# IrrE N-terminal-like domain-containing protein: nanobody mutants

Target, IrrE N-terminal-like domain-containing protein from Alphaproteobacteria: MRGAVIEKEANAFAMELLMPEAFLREDIGQDGIDVCDEVAVAKLAKKYQVPVNVMAGRLVDLHFNAKELGDER

Starting nanobody, numbered straight along the chain rather than by an antibody scheme: QVQLQESGGGLVQAGGSLRLSCAASGTISSIFQMGWYRQAPGKERELVASILIIGIPDYADSVKGRFTISRDNAKNTVYLQMNSLKPEDTAVYYCAVIRDFLDWFSGAPNYWGQGTQVTVSS

Co-folded model of the target and the binder:
Amino acid sequence: MRGAVIEKEANAFAMELLMPEAFLREDIGQDGIDVCDEVAVAKLAKKYQVPVNVMAGRLVDLHFNAKELGDER
Amino acid sequence: QVQLQESGGGLVQAGGSLRLSCAASGTISSIFQMGWYRQAPGKERELVASILIIGIPDYADSVKGRFTISRDNAKNTVYLQMNSLKPEDTAVYYCAVIRDFLDWFSGAPNYWGQGTQVTVSS
Repeated sequence: MRGAVIEKEANAFAMELLMPEAFLREDIGQDGIDVCDEVAVAKLAKKYQVPVNVMAGRLVDLHFNAKELGDER
Repeated sequence: QVQLQESGGGLVQAGGSLRLSCAASGTISSIFQMGWYRQAPGKERELVASILIIGIPDYADSVKGRFTISRDNAKNTVYLQMNSLKPEDTAVYYCAVIRDFLDWFSGAPNYWGQGTQVTVSS
């Protein structure tokens, strides 16, 4: 149980090192990215040299999905 | 925070088909992984199929070629099309999700449905 918490914190630190939130915000802008658009996500994944599922996951966790940002009704 | 509502289970003859559905609701952002697990009497719960938000599926070897998982992100709903059903597919099928990618590294799903019975008769 404590190992799982430490592992989650280590993974969060690694994700920030590999895909810094500030860099992603600059690349994506205020409009976000459609994380279901595999082509768009793959282009970003290539820039950061990570697998597409890893980039998609990062974008989900940081709330960069355009569908969430645009759904304010 | 996430509620899961399963449907589509029942009794079916061997060789038949069923389609399971599971709708996620509540205060939800994007859901990273959605999937189906099953538990037969006297056995441990096992992964049947999962699908990532970007559409990448994963299947247990025992169901490859027979089952197809899909998701409709607009409806936050995951489906399991089960074809060529066998008596050994008899189990309670649970919908489960992992909302966050960081939780995906840590293992098991965070949110579970109540389960729906699938019974395949000879």

Every structure here is modelled, and every effect on binding is a computed judgement, drawn from how a structure prediction model rated the interface; nothing was measured.

## F32V and F105Q

This mutant changes two aromatic residues of the starting design. Phe32, in CDR1, lies against the target's Gly57, and Phe105, in CDR3, has a slight contact with the target's Asn11. Valine replaces the first and glutamine the second.

Predicted binding is much weaker, and the starting design remains the running best. The model does not settle on a reliable placement, so there are no new contacts to read. The likely problem is lost hydrophobic surface: valine is smaller than phenylalanine, and glutamine is polar.

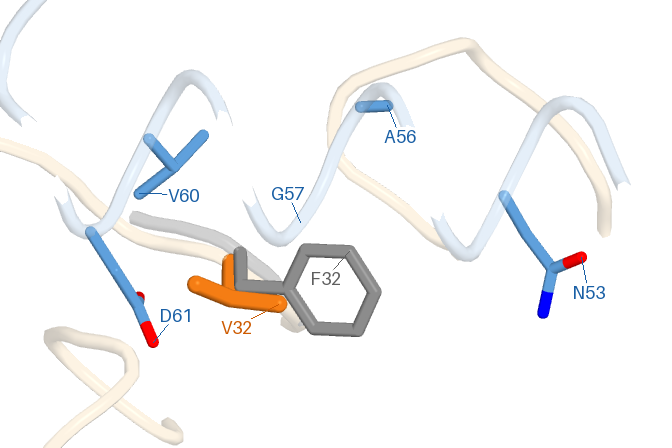
F32V, with the old side chain gray, the new one orange and the target's Asn53, Ala56, Gly57, Val60 and Asp61 blue, the mutant laid onto the earlier pose. Only one of the repeated predictions is pictured each time, with dashes for its possible hydrogen bonds; some don't hold up in repeat predictions, and the text doesn't count them.

## S29G, R99M and D103V

Ser29 in CDR1 lightly touches the target's His63 and Glu68. Arg99 in CDR3 lightly touches Val60. Asp103, also in CDR3, forms a salt bridge with the target's Lys8. The changes put glycine, methionine and valine in their places.

The mutant is predicted to weaken binding, so none of the three is kept. Its pose is too uncertain to give contacts. Valine carries no charge and cannot pair with Lys8, which probably contributes, though the three changes are not separated.

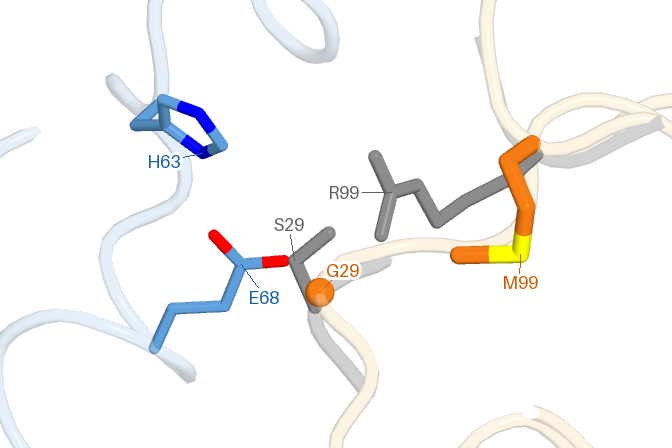
S29G and R99M near the target's His63 and Glu68, the mutant laid onto the earlier pose.

## S29Y and I56L

Position 29 changes again, this time from serine to tyrosine; the serine has only weak contacts with the target's His63 and Glu68. In CDR2, Ile56 brushes the target's Val52 and becomes leucine.

Predicted binding is stronger, and both changes are carried forward. Tyr29 now rests against His63, while Leu56 has no steady contact with the target. The binder's Phe32 also gains contact with Val60. A larger, aromatic side chain at 29 plausibly covers more of the target than serine does, but the share owed to I56L is unknown.

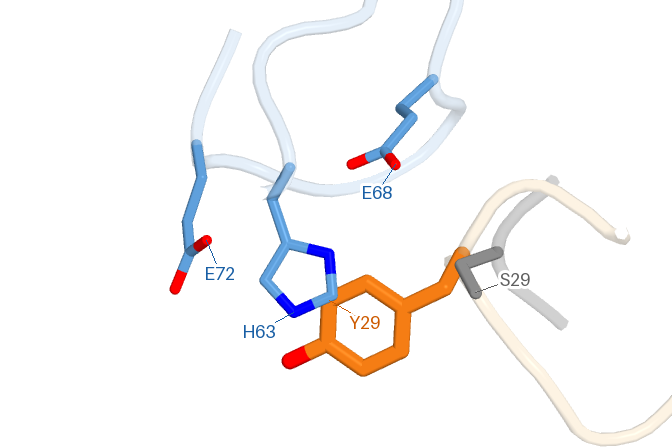
S29Y beside the target's His63, Glu68 and Glu72.

## L52K, I53W and L56D

All three changes fall in CDR2. Leu52 makes a slight contact with the target's Asn53, Ile53 sits against Val35 and Val60, and the recently introduced Leu56 has no steady contact. They become lysine, tryptophan and aspartate.

A large predicted loss follows, and the running best keeps its CDR2. No dependable pose emerges. Two charged residues and one much bulkier side chain probably suit this largely hydrophobic stretch poorly, but the mutant cannot say which change matters most.

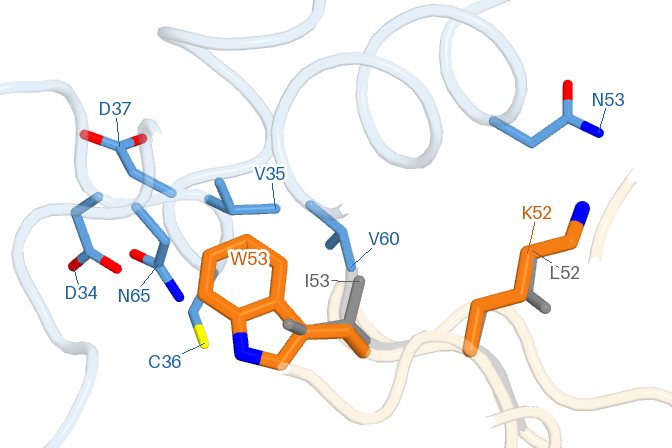
L52K and I53W near the target's Asp34, Val35, Cys36, Asp37, Asn53, Val60 and Asn65, the mutant laid onto the earlier pose.

## S30G and L102A

Ser30 in CDR1 touches the target's Val60 and Glu68 and hydrogen-bonds to Asn65 and Glu68, with its backbone also bonding to Glu68. Leu102 in CDR3 lies against Lys8, Asn11 and Ala12, and its backbone hydrogen-bonds to Asp61. This mutant trims them to glycine and alanine.

Predicted binding is far weaker, and neither change is retained. The new interface cannot be placed with confidence. Both replacements have less side chain to offer, so lost contact area is a reasonable inference.

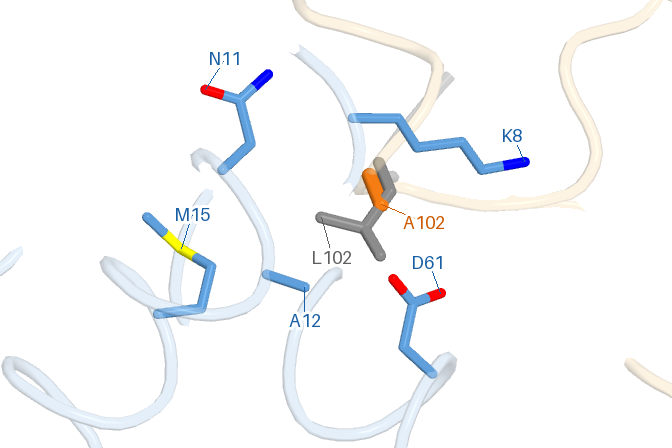
L102A near the target's Lys8, Asn11, Ala12, Met15 and Asp61.

## Y29R, D100Q and S106D

Tyr29, carried in the running best, rests against the target's His63 and is replaced by arginine. In CDR3, Asp100 sits near the target's Asp61, which has the same negative charge, and becomes glutamine. Ser106 has no steady contact and becomes aspartate.

The mutant is predicted to strengthen binding, and it becomes the running best with all three changes. Arg29 keeps its place against His63 and adds a salt bridge with Glu68. Gln100 touches Asp61 lightly, and Asp106 still meets nothing steadily. Better charge matching, at 29, at 100 or at both, is the likely reason.

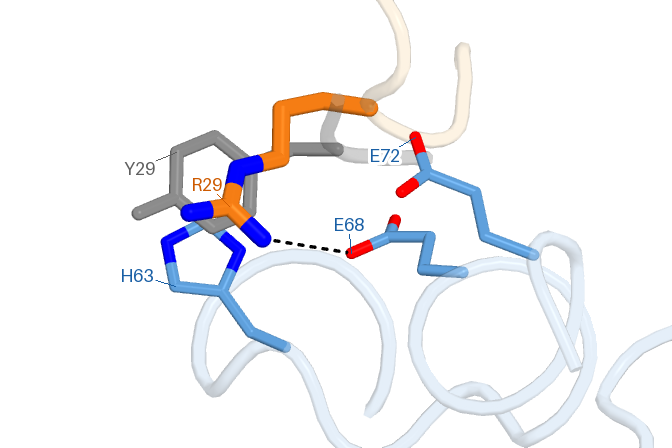
Y29R beside the target's His63, Glu68 and Glu72.

## F101P and F105Y

Phe101 in CDR3 reaches the target's Met15, Val54 and Gly57, and its backbone hydrogen-bonds to Asp61. Phe105 sits against Asn11. The changes are to proline and tyrosine.

The result is a large predicted loss, and the running best is unchanged. The model gives no trustworthy position for either new residue. Proline offers much less hydrophobic side chain than phenylalanine, which may cost contact at 101; the effect of Tyr105 is not isolated.

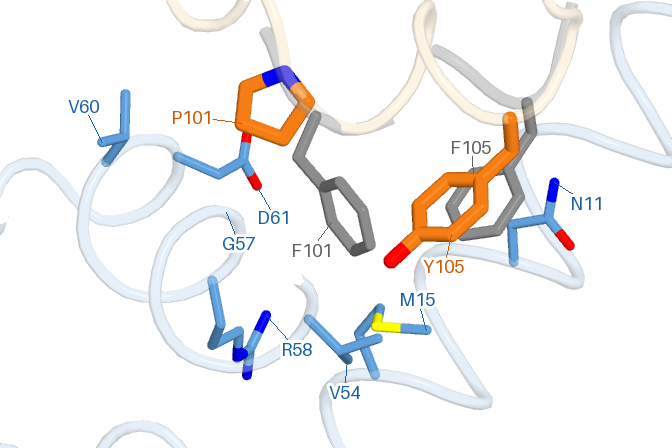
F101P and F105Y near the target's Asn11, Met15, Val54, Gly57, Arg58, Val60 and Asp61.

## S30K and I53F

Ser30 lies against the target's Val60 and hydrogen-bonds to Asn65 and Glu68, its backbone also bonding to Glu68. Ile53 contacts Val35 and Val60. Lysine and phenylalanine take their places.

Much weaker binding is predicted, so Ser30 and Ile53 stay. The modelled placement is too unsure to list contacts. Both newcomers are larger than the residues they replace, and crowding is a possible cause.

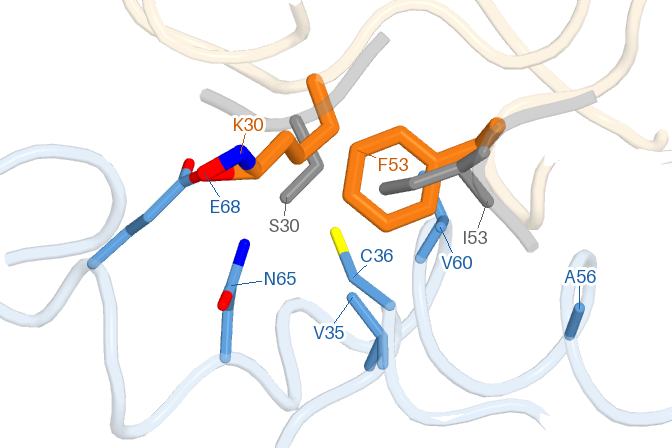
S30K and I53F near the target's Val35, Cys36, Ala56, Val60, Asn65 and Glu68.

## R29S, I54T and L102I

Here Arg29, which touches the target's His63 and forms a salt bridge with Glu68, returns to serine. Ile54 in CDR2, in contact with Val35, Val52, Asn53 and Ala56, becomes threonine. Leu102, set against Asn11 and Ala12 with a backbone hydrogen bond to Asp61, becomes isoleucine.

Predicted binding is weaker, and the running best stands. Ser29 keeps only slight contacts with His63 and Glu68, and Thr54 hydrogen-bonds to Asn53 but loses its hydrophobic contacts. Ile102 keeps the old contacts and adds Lys8. The lost charge pair and the more polar residue at 54 are the likelier causes.

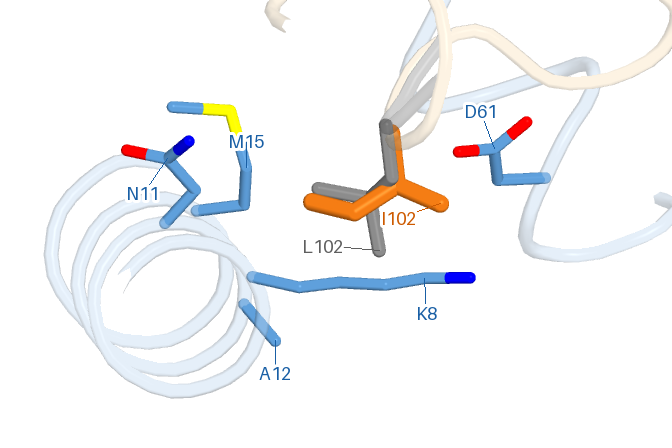
L102I near the target's Lys8, Asn11, Ala12, Met15 and Asp61.

## L52I, F101I and L102M

Three hydrophobic residues are exchanged for other hydrophobic ones. Leu52 lightly touches the target's Asn53. Phe101 contacts Met15, Val54 and Gly57, with a backbone hydrogen bond to Asp61. Leu102 contacts Asn11 and Ala12, and its backbone bonds to Asp61 as well.

This combination is predicted to weaken binding and is not carried forward. Most contacts survive: Ile52 sits more firmly against Asn53, Met102 matches Leu102, and Gln100 gains contact with Asp61. Ile101 no longer reaches Met15, perhaps because it is smaller than phenylalanine, but the contacts only partly explain the loss.

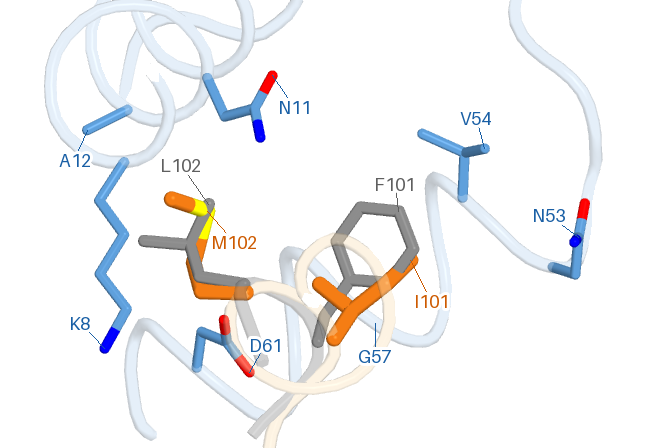
F101I and L102M near the target's Lys8, Asn11, Ala12, Asn53, Val54, Gly57 and Asp61.

## F101V and L102G

The same two CDR3 neighbours change again. Phe101 touches the target's Met15, Val54 and Gly57; Leu102 touches Asn11 and Ala12; both backbones hydrogen-bond to Asp61. Valine and glycine replace them.

A large predicted loss results, leaving Phe101 and Leu102 in the running best. No pose is firm enough to describe. With a small side chain at 101 and none at 102, the loop probably has too little hydrophobic surface left to offer.

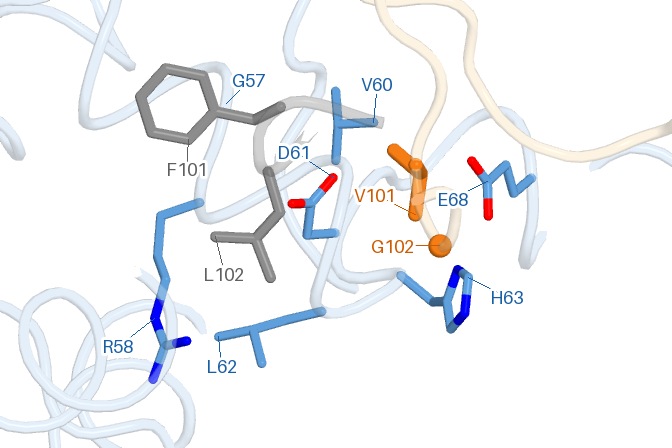
F101V and L102G near the target's Gly57, Arg58, Val60, Asp61, Leu62, His63 and Glu68, the mutant laid onto the earlier pose.

## I53Q and R99K

Ile53 in CDR2 lies against the target's Val35 and Val60, and becomes glutamine. Arg99 in CDR3 has faint contacts with Val60 and His63, and becomes lysine.

Predicted binding drops sharply, and both original residues remain. Again the model is not sure where the mutant sits. R99K preserves the positive charge, whereas I53Q sets a polar side chain where two valines were covered, so the latter is the more natural suspect, though not a proven one.

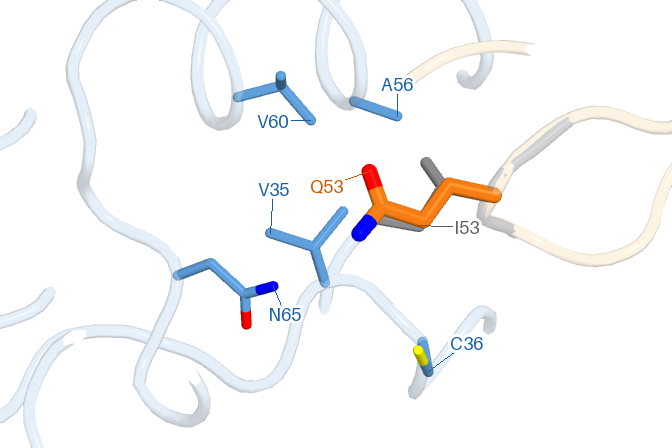
I53Q near the target's Val35, Cys36, Ala56, Val60 and Asn65, the mutant laid onto the earlier pose.

## F101W and D103T

Phe101 contacts the target's Met15, Val54 and Gly57 and bonds through its backbone to Asp61. Asp103 holds a salt bridge with Lys8. This mutant has tryptophan at 101 and threonine at 103.

The outcome is a predicted loss, and neither change is kept. Trp101 retains Val54, Gly57 and the backbone bond but not Met15, and Thr103 has no steady contact. Phe32 gains Ala56 and Ile54 gains Glu38, evidently without making up the difference. Losing the charge pair with Lys8 is a plausible reason, since threonine is neutral.

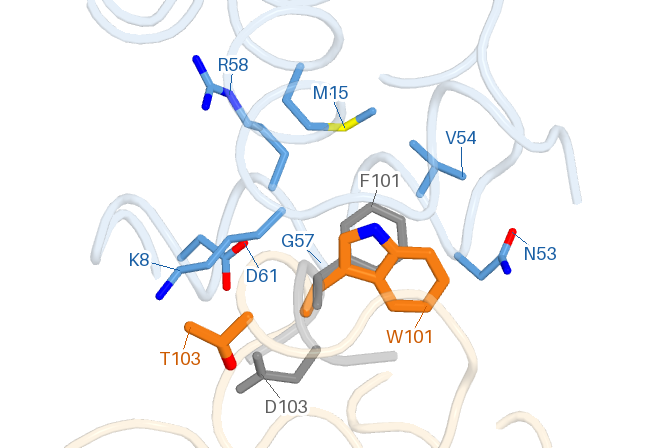
F101W and D103T near the target's Lys8, Met15, Asn53, Val54, Gly57, Arg58 and Asp61.

## S30R, F32I and F105L

Ser30 touches the target's Val60 and hydrogen-bonds to Asn65 and Glu68, including through its backbone to Glu68. Phe32 sits against Gly57 and Phe105 against Asn11. They become arginine, isoleucine and leucine.

Binding is predicted to be far weaker, and the running best is untouched. The new pose is unreliable. The mutant brings a much larger residue in at 30 and removes two aromatic rings; any of these could be responsible.

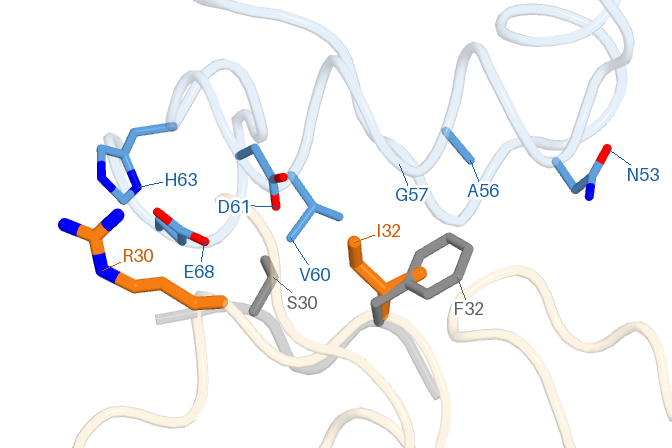
S30R and F32I near the target's Asn53, Ala56, Gly57, Val60, Asp61, His63 and Glu68, the mutant laid onto the earlier pose.

## I28Y and D103W

Ile28 in CDR1 only grazes the target's Glu68 and becomes tyrosine. Asp103, salt-bridged to Lys8, becomes tryptophan.

Predicted binding is much weaker, so both changes are dropped. Tyr28 still only grazes Glu68. Trp103 reaches Met15, Leu18 and Val54, and its backbone hydrogen-bonds to Asn11. Yet the salt bridge is gone, Leu102 loses Ala12, and the backbones of Phe101 and Leu102 no longer bond to Asp61. The bulky tryptophan probably displaces contacts worth more than those it makes.

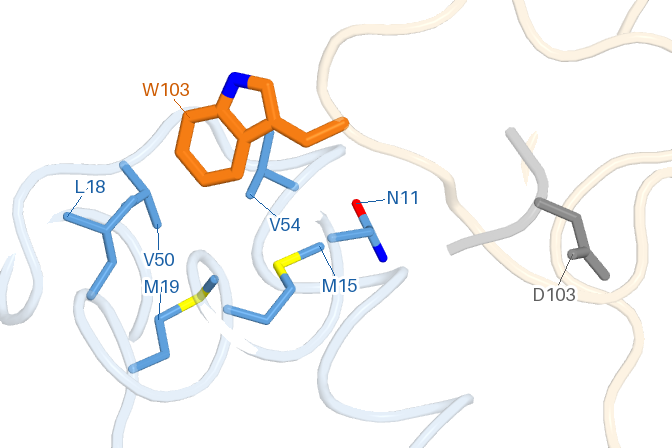
D103W near the target's Asn11, Met15, Leu18, Met19, Val50 and Val54, the earlier binder laid onto the new pose.

## I28R, F32D and D103Q

Ile28 has a weak contact with the target's Glu68, Phe32 lies against Gly57, and Asp103 pairs with Lys8. Arginine, aspartate and glutamine replace them.

The mutant shows a large predicted loss and is set aside. Its contacts cannot be read with confidence. Asp32 is charged where an aromatic ring sat, and Gln103 cannot form a salt bridge; both plausibly hurt, while the part played by Arg28 is unclear.

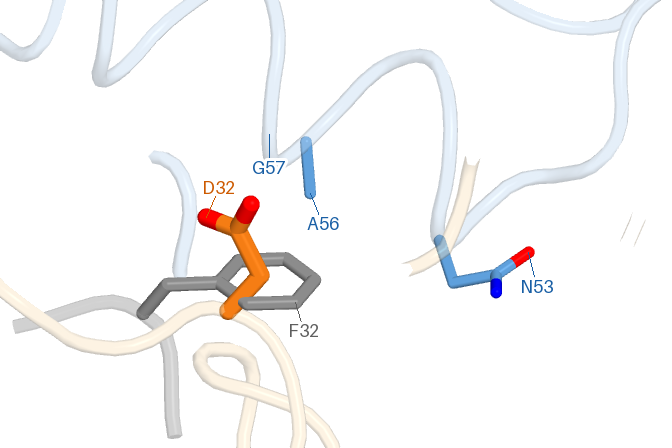
F32D near the target's Asn53, Ala56 and Gly57.

## L56F and F101L

Leu56 in CDR2 has slight contacts with the target's Glu38 and Val52, and becomes phenylalanine. Phe101 contacts Met15, Val54 and Gly57, with its backbone bonded to Asp61, and becomes leucine.

Predicted binding is essentially unchanged, and the running best keeps Leu56 and Phe101. Leu101 preserves every contact of the phenylalanine. Phe56 rests on Val52 and Asn53, Gln100 gains Asp61, and Phe105 gains Met15. Ile54 picks up Glu38 but loses Val35 and Val52. These gains and losses may roughly cancel.

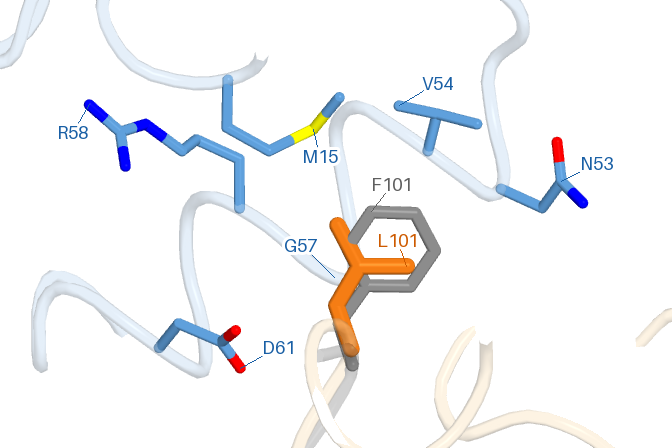
F101L near the target's Met15, Asn53, Val54, Gly57, Arg58 and Asp61.

## I28N and I54V

Ile28 lightly touches the target's Glu68 and is changed to asparagine. Ile54, against Val35, Val52, Asn53 and Ala56, is changed to valine.

There is a predicted gain, and both changes enter the running best. A backbone-to-backbone hydrogen bond now links Asn28 with the target's Leu69. Val54 keeps Val52 and Ala56, and exchanges Val35 and Asn53 for Glu38 and Val41. Phe32 also gains Ala56. The slightly smaller valine may fit this hydrophobic patch better, but the two changes are not separated.

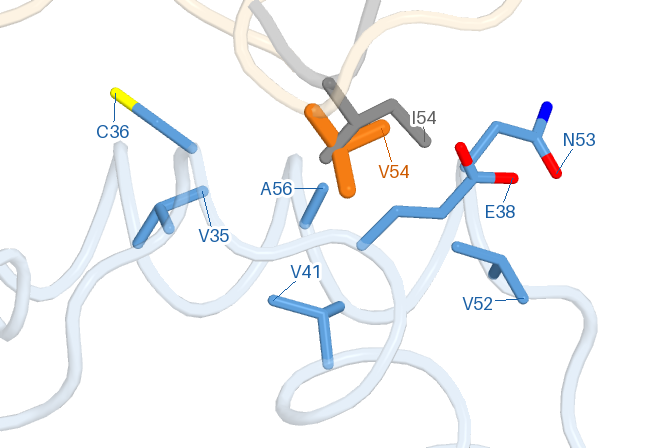
I54V near the target's Val35, Cys36, Glu38, Val41, Val52, Asn53 and Ala56.

## I53A and V54I

Ile53, resting on the target's Val35 and Val60, becomes alanine. Val54, in contact with Glu38, Val41, Val52 and Ala56, goes back to isoleucine.

The mutant is predicted to bind much more weakly, and the running best stays. Ala53 keeps only slight contacts with Val35, Cys36 and Val60. Ile54 loses Val52, Phe32 loses Ala56, and Leu52 loses Asn53, although the backbone of Ser30 gains a hydrogen bond to Glu68. Alanine's small size is the probable main weakness.

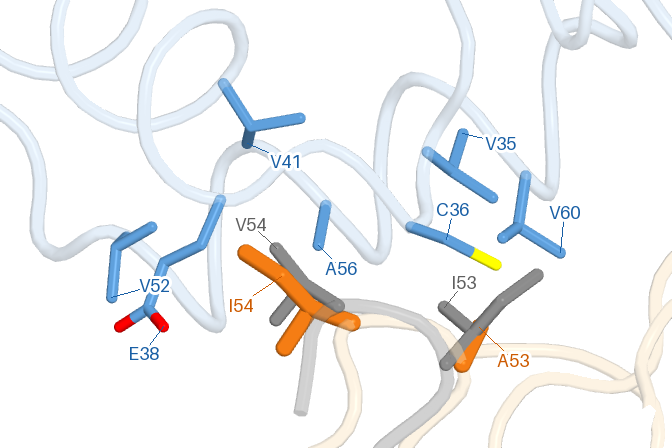
I53A and V54I near the target's Val35, Cys36, Glu38, Val41, Val52, Ala56 and Val60.

## The overall best

The best design is the I28N and I54V mutant, which also carries S29R (reached by way of tyrosine), I56L, D100Q and S106D. Its predicted binding is far stronger than the starting design's, though the model is only moderately confident in the interface: QVQLQESGGGLVQAGGSLRLSCAASGTNRSIFQMGWYRQAPGKERELVASILIVGLPDYADSVKGRFTISRDNAKNTVYLQMNSLKPEDTAVYYCAVIRQFLDWFDGAPNYWGQGTQVTVSS

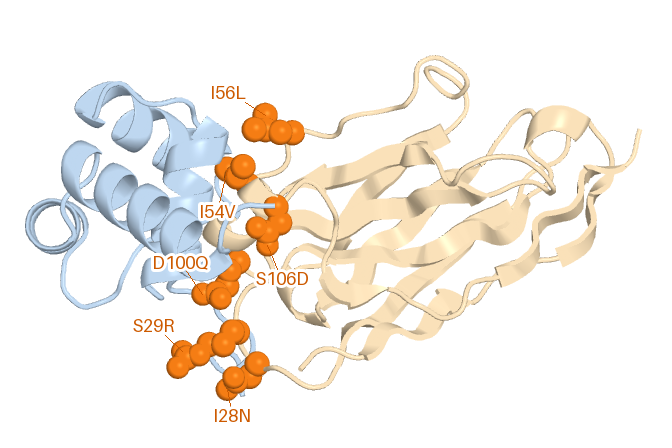
The whole final complex, with the target pale blue, the binder pale orange and the side chains that differ from the start shown as orange spheres.

## What this target wants from a binder

The predictions favor a mostly hydrophobic centre with charge pairs at its edges. Most mutants combine changes, so these lessons describe tendencies rather than the effect of single residues.

In CDR2, isoleucine at 53 is the safest choice, set against the target's Val35 and Val60; tryptophan, phenylalanine, glutamine and alanine all appear in mutants with large predicted losses. Position 54 favors a compact hydrophobic residue, with valine in the best design and threonine in a weaker one. Leucine at 56 is acceptable, and phenylalanine there, alongside F101L, makes little difference.

In CDR3, position 101 needs a hydrophobic side chain that reaches Met15, Val54 and Gly57. Phenylalanine does this, and leucine appears to do it about as well, while proline, valine, isoleucine and tryptophan all occur in weaker mutants. Leucine is favored at 102, beside Asn11 and Ala12, and phenylalanine at 105. Aspartate is favored at 103, where it can pair with Lys8; no replacement tried there accompanies a gain.

In CDR1, phenylalanine at 32 and the small, polar serine at 30 are worth keeping. Position 29 favors arginine, which meets His63 and pairs with Glu68. Asparagine at 28 is found in the best design, but its bond to Leu69 runs through the backbone, so the value of its side chain is uncertain.

What to avoid follows from this: charged or polar residues against the valines, large residues at 30, loss of the negative charge facing Lys8, and probably a negative charge at 100 near Asp61.